Side-chain replacements in a minibinder against a plasmid stabilization system protein

The target is a plasmid stabilization system protein from Streptosporangiales, possibly a single domain of it.

Target sequence: MKRRLLLDPAVRELLREAAPGLRTMIADTLLDLAEEPEPLAARPYGGIPDAFEIRAETFRLVYTRGAEHVSVWILQIDT

Its site is formed mainly by strand residues L6, A51, R60, V62, T64, S71, W73 and I74, together with loop residues D8, Y45, G46, I48 and P49 and helical P9. The binder is a 91-residue minibinder that meets this surface with helix 4.

Starting binder sequence: SKKMQKAMKELVEELLELGSVPIDEVIKKLKKAQKKFAELGEAAKEPVKLLMKLIDVLTKAAKKGKVSAKEFEKVAKLKIHIYSLVERASQ

Backbone model:
């Protein structure tokens, strides 16, 4: 049931540059999405089927749910 | 159609290069992809429309020398929308 994560190049770069504590929080969130892509906090994104948004206190994610993958398209870090 | 599916698959590969190559090179590749879709006629109308919008946003960003948060979001949303079309076409 666990999906693989695919990260957009821009997301990978931001994650690589993020402070270690923030990187850990974001990584933990992404791993949770791989197991359950539609948590209660997820909201539809842009009117696009299977596209979702999660807003946390310090970051925001936009991703899509596929059969075998969760693809992460946007990572915004609030600084 | 098989031609449409092949063109969409190639477009996804080009979209994955966004962010890893210079923006001018990405724009060039997207314009080439748009021409390929335009040659397919009415069936490719939606991909052509989305590509036109994506190229326009990227061209304006390239002229400014930086990408605003709103422009970044607009680019990402267009990429997601194109990806969704390709995923549905692959079923």

All structures and binding outcomes described here come from computation, not experiment. Each candidate is made from, and compared with, the best design so far, called the template. Replacements are always in the binder.

The first candidate, F72L with I80Q, is a far poorer predicted binder than the starting design. In that design, F72 rests on target A10, and I80 lies against target Y45, I48 and W73. The candidate cannot be placed reliably. A polar amide probably suits the greasy surroundings of position 80 badly, although the lost phenyl ring may also contribute.

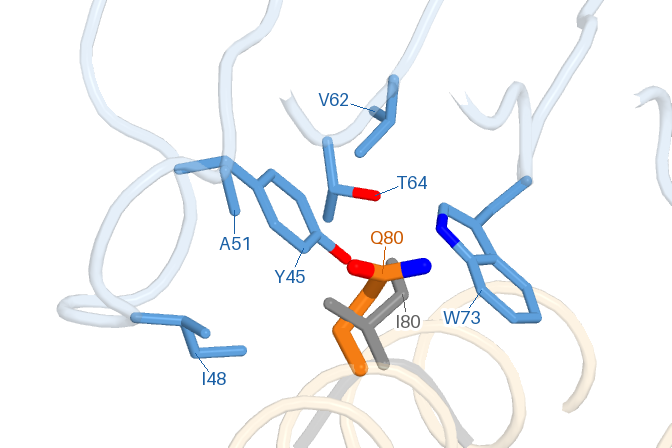
I80Q overlaid on the starting pose near target Y45, I48 and W73, with the old side chain gray, the new one orange and target residues blue. Here and below, any dashes link polar atoms that lie close in one sampled model; the text counts only contacts that most of the models share.

I80T alone is expected to hurt, and again the binding mode is uncertain. Threonine keeps the branched shape of isoleucine but is shorter and carries a hydroxyl, which suggests that this patch needs a larger nonpolar group.

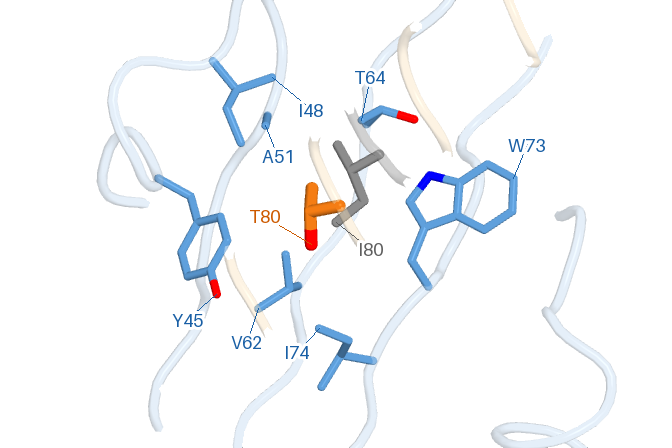
I80T with target Y45, I48, W73 and I74.

Pairing V75A with K77Y gives a better predicted binder, which becomes the template. Position 75 has no stable target contact before or after. K77 lies against target Y45, whereas the tyrosine also covers G46 and I48 and hydrogen bonds to the G46 backbone. A ring with a polar tip plausibly suits a loop offering both nonpolar surface and exposed backbone, though the replacements are not separated here.

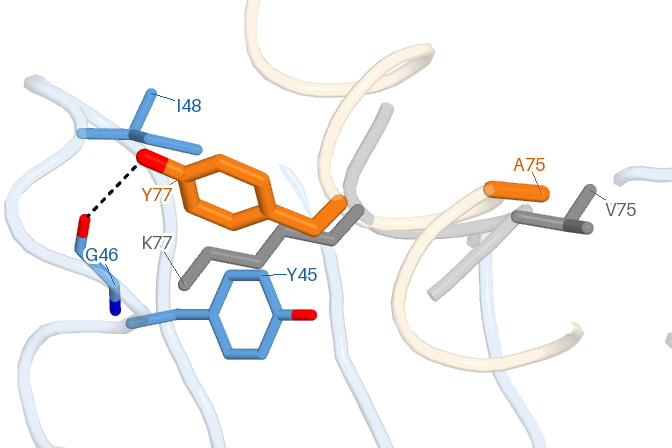
K77Y and V75A with target Y45, G46 and I48.

In helix 1, M8S, L15M and L16Y together are expected to help, and all are carried forward. Position 8 stays off the interface, while M15 begins to graze target W73. L16 already touches that tryptophan, but Y16 also reaches target L6 and hydrogen bonds to S71. Binder I80 gains contact with target I74 as well. The wider reach of tyrosine is a likely contributor, but its share is unknown.

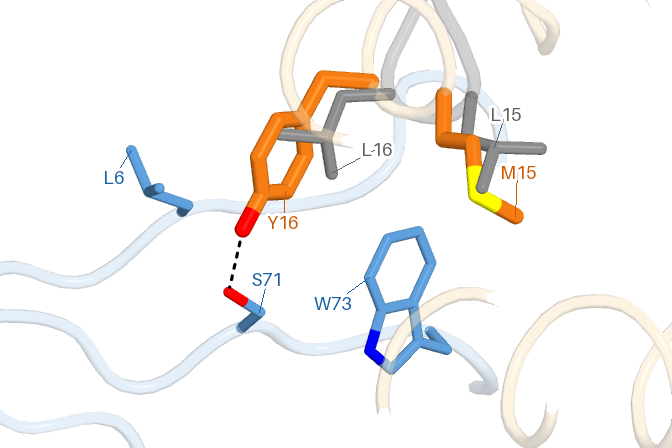
L16Y and L15M with target L6, S71 and W73.

The combination of S20R, E73Q and I80L is expected to hurt greatly, and no dependable complex emerges. In the template, S20 brushes target P9, and binder E73 forms a hydrogen bond to target Y45 and a salt bridge with R60. Glutamine removes the charge needed for that bridge, arginine adds bulk near the proline, and leucine reshapes the nonpolar contact at 80. Any of these could be responsible.

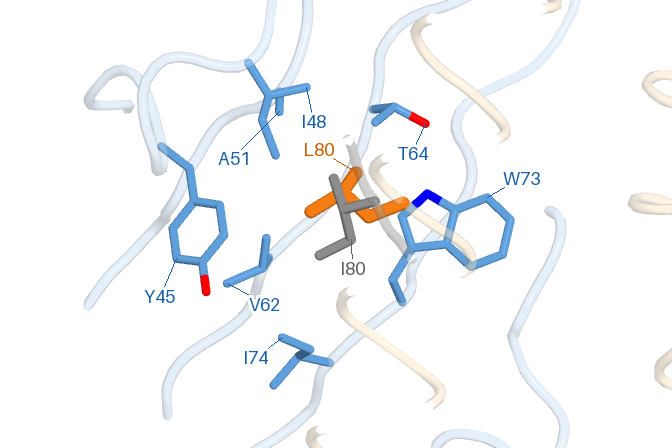
I80L with target Y45, I48, W73 and I74.

E14L with L18M yields a better predicted binder and the new template. Neither helix 1 position engages the target consistently in either form, so the contacts do not explain the gain.

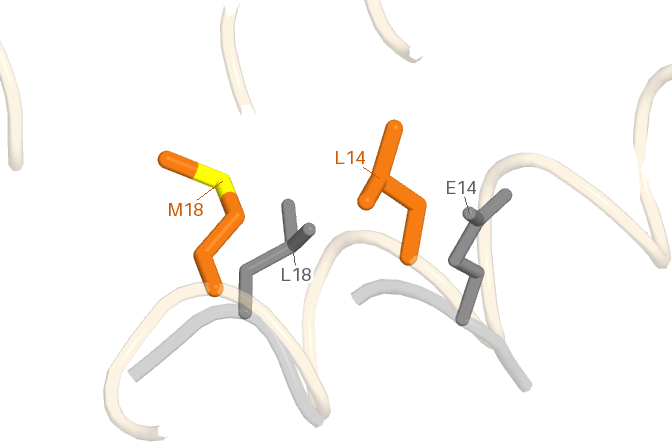
E14L and L18M, with no target residue close enough to be drawn.

Y77K with K79I makes a much poorer predicted binder, whose position on the target is unresolved. The first replacement removes the ring that spans the target's Y45 to I48 loop. The second removes a lysine that pairs with target D8 and lies along W73. Both losses could matter.

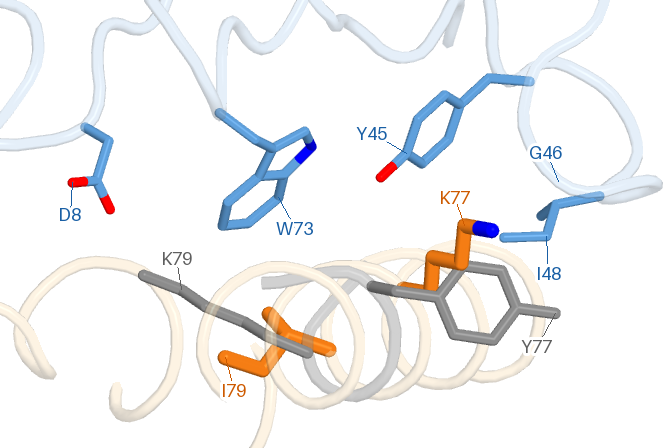
Y77K and K79I with target D8, Y45, G46, I48 and W73.

S20V with H81E is expected to hurt. Position 20, now settled against target P9, keeps that contact, and position 81 still meets target I48. Binder Y16, however, no longer lies snugly against target S71. A carboxylate beside nonpolar I48 may be unfavorable, but the effect cannot be assigned to either replacement.

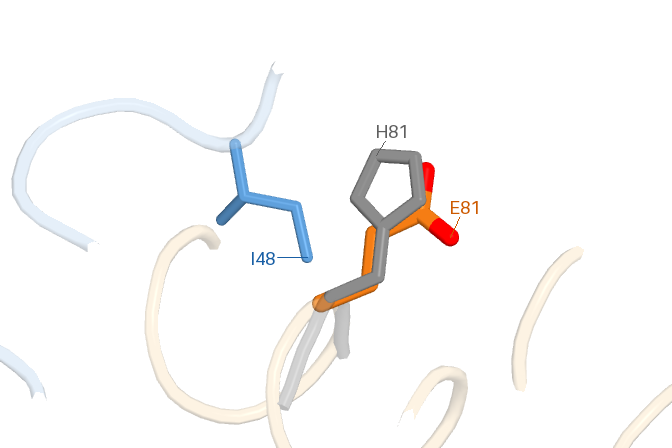
H81E with target I48.

E87G is also a poorer predicted binder. Neither residue holds a lasting target contact. Glycine tends to destabilize helices, so a looser helix 4 is a possible cause.

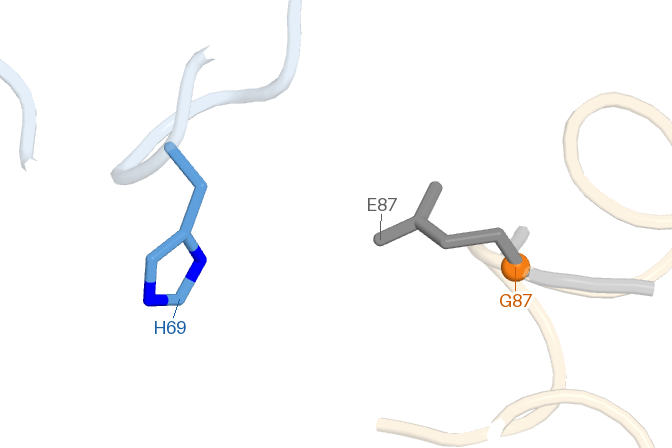
E87G with target H69.

Y77N is expected to hurt severely. Asparagine hydrogen bonds to target Y45 but gives up the tyrosine's coverage of the loop and its bond to the G46 backbone. Binder I80 also loses target Y45, while F72 regains A10. A small polar group evidently cannot stand in for the ring, consistent with the earlier gain when tyrosine succeeded lysine.

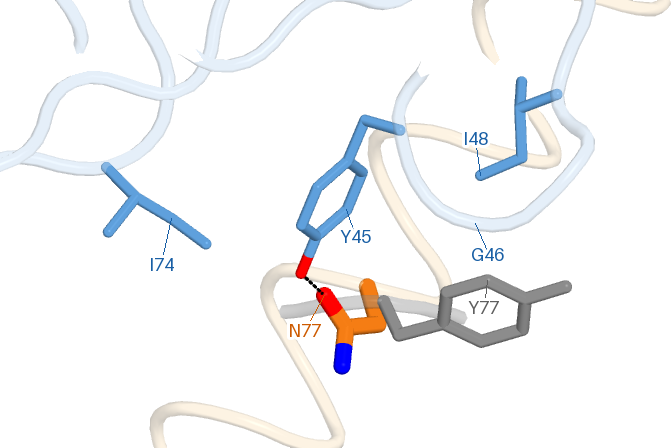
Y77N with target Y45, G46, I48 and I74.

On its own, K79I produces a far poorer predicted binder. Isoleucine still touches target W73 but cannot form the salt bridge with D8, and binder I80 loses target I74. Lysine probably fits because its hydrocarbon stem can lie on the indole while its charged tip reaches the aspartate.

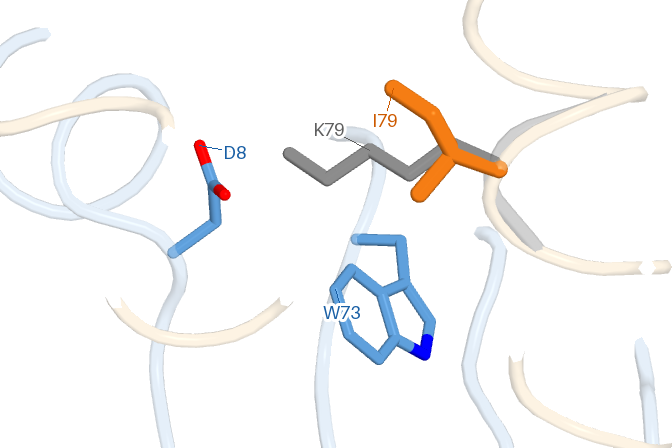
K79I with target D8 and W73.

Y83W is expected to help, and it joins the template. Both rings contact target T64 and W73, and binder I80 loses its contact with target I74. With no new partner to account for the gain, the larger indole may simply cover the same surface more fully.

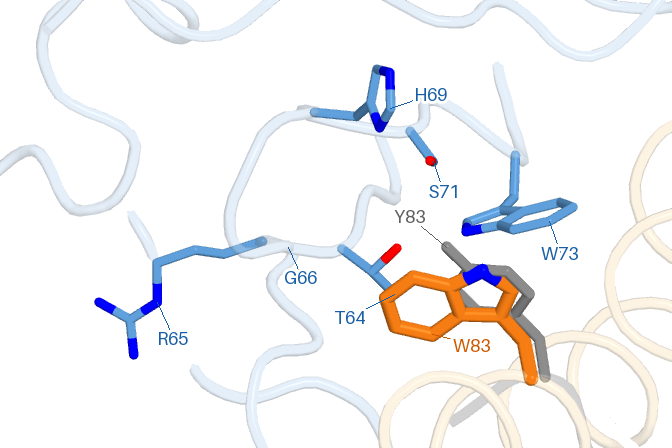
Y83W with target T64, S71 and W73.

Combining E73W and H81Y gives a poorer predicted binder. The new tryptophan lies against target I74 and Q76, in place of the glutamate's bonds to Y45 and R60. Tyrosine at 81 keeps the histidine's contact with target I48. The lost polar pairing is the more evident explanation, although it is not isolated.

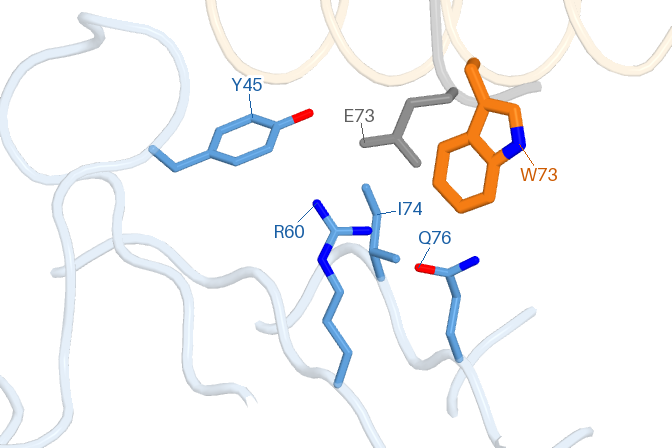
E73W with target Y45, R60, I74 and Q76.

V21F, in a binder loop, is a better predicted binder and is retained. Neither side chain has a persistent partner on the target, and neighboring S20 loses its contact with target P9. The contacts leave this gain unexplained.

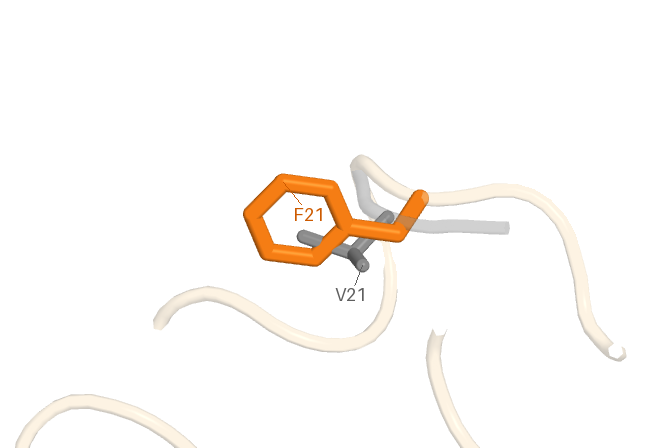
V21F, with no target residue near enough to be drawn.

Together, Y16N, A76E and I80L are expected to hurt badly, and the complex is not modelled with confidence. Asparagine removes the ring lying across target L6, S71 and W73. Glutamate puts bulk and charge where alanine sits against target I74, and leucine changes the branching beside target Y45, I48 and W73. Their individual costs are unknown.

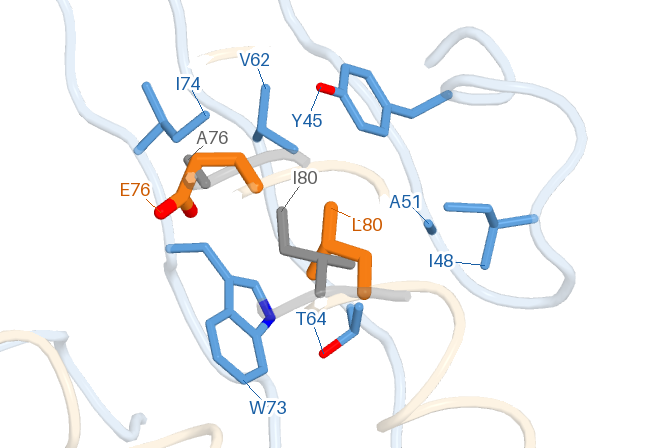
I80L and A76E with target Y45, I48, W73 and I74.

The candidate carrying E73D, K79L and W83L is a much poorer predicted binder and lacks a trustworthy pose. Aspartate keeps the charge but may fall short of target R60 and Y45. Leucine at 79 cannot pair with target D8, echoing K79I, and leucine at 83 offers less surface to target T64 and W73.

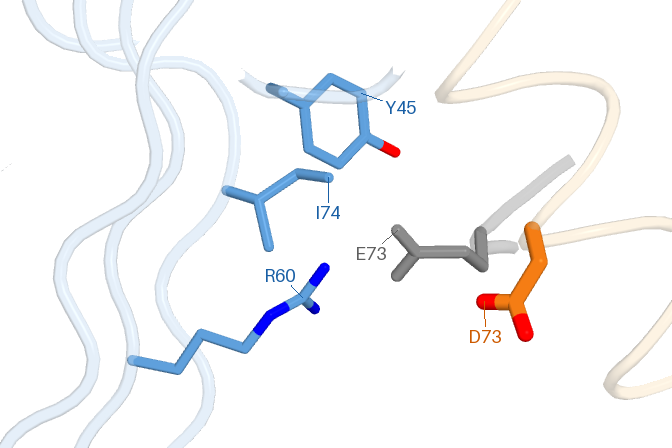
E73D with target Y45, R60 and I74.

Y16F is expected to hurt. Phenylalanine keeps target L6, S71 and W73 and adds L7, D8 and V72, but cannot hydrogen bond to S71. Elsewhere, binder W83 gains target D50 and R65, and binder R88 gains target P49. Meanwhile, Y77 loses its bond to the target's G46 backbone and K79 its salt bridge with D8. The hydroxyl may therefore help hold the binder in a position where these other polar links can form.

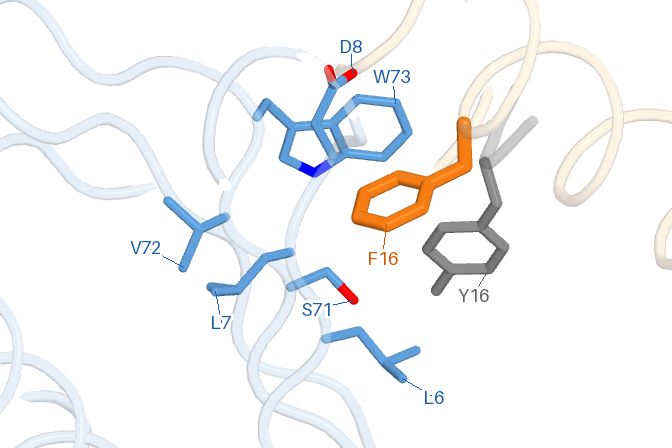
Y16F with target L6, L7, D8, S71, V72 and W73.

The best design overall is the template reached with V21F. It carries M8S, E14L, L15M, L16Y, L18M, V21F, V75A, K77Y and Y83W, has a confidently modelled interface, and is a far better predicted binder than the start.

Final binder sequence: SKKMQKASKELVELMYEMGSFPIDEVIKKLKKAQKKFAELGEAAKEPVKLLMKLIDVLTKAAKKGKVSAKEFEKAAYLKIHIWSLVERASQ

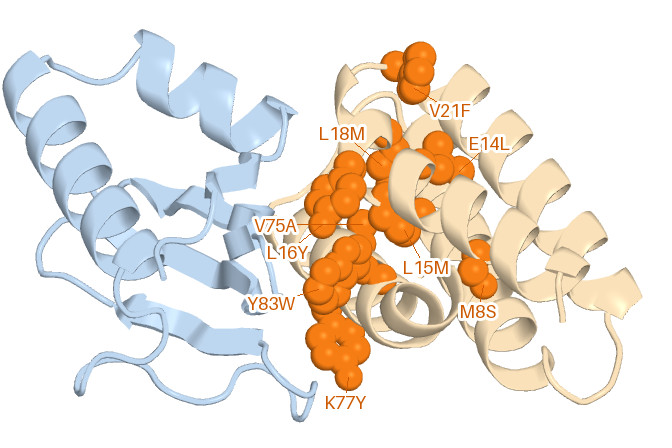
The final complex, with the target pale blue, the binder pale orange and side chains that differ from the start as orange spheres.

For this target, the predictions favor nonpolar coverage of W73 and the Y45 to I48 loop, held in place by specific polar bonds. On the binder, they favor tyrosines at 16 and 77, bonding to target S71 and the G46 backbone, lysine at 79 opposite target D8, isoleucine at 80 and tryptophan at 83. Glutamate at 73 facing target R60 and Y45, small alanine at 76 against target I74, and methionine at 15 and histidine at 81 complete the interface, though their support comes only from combined replacements. The predictions disfavor smaller or more polar residues at 77 and 80, loss of the charge at 79 or the hydroxyl at 16, and glycine at 87. They also argue against trading these polar bonds for additional nonpolar contact.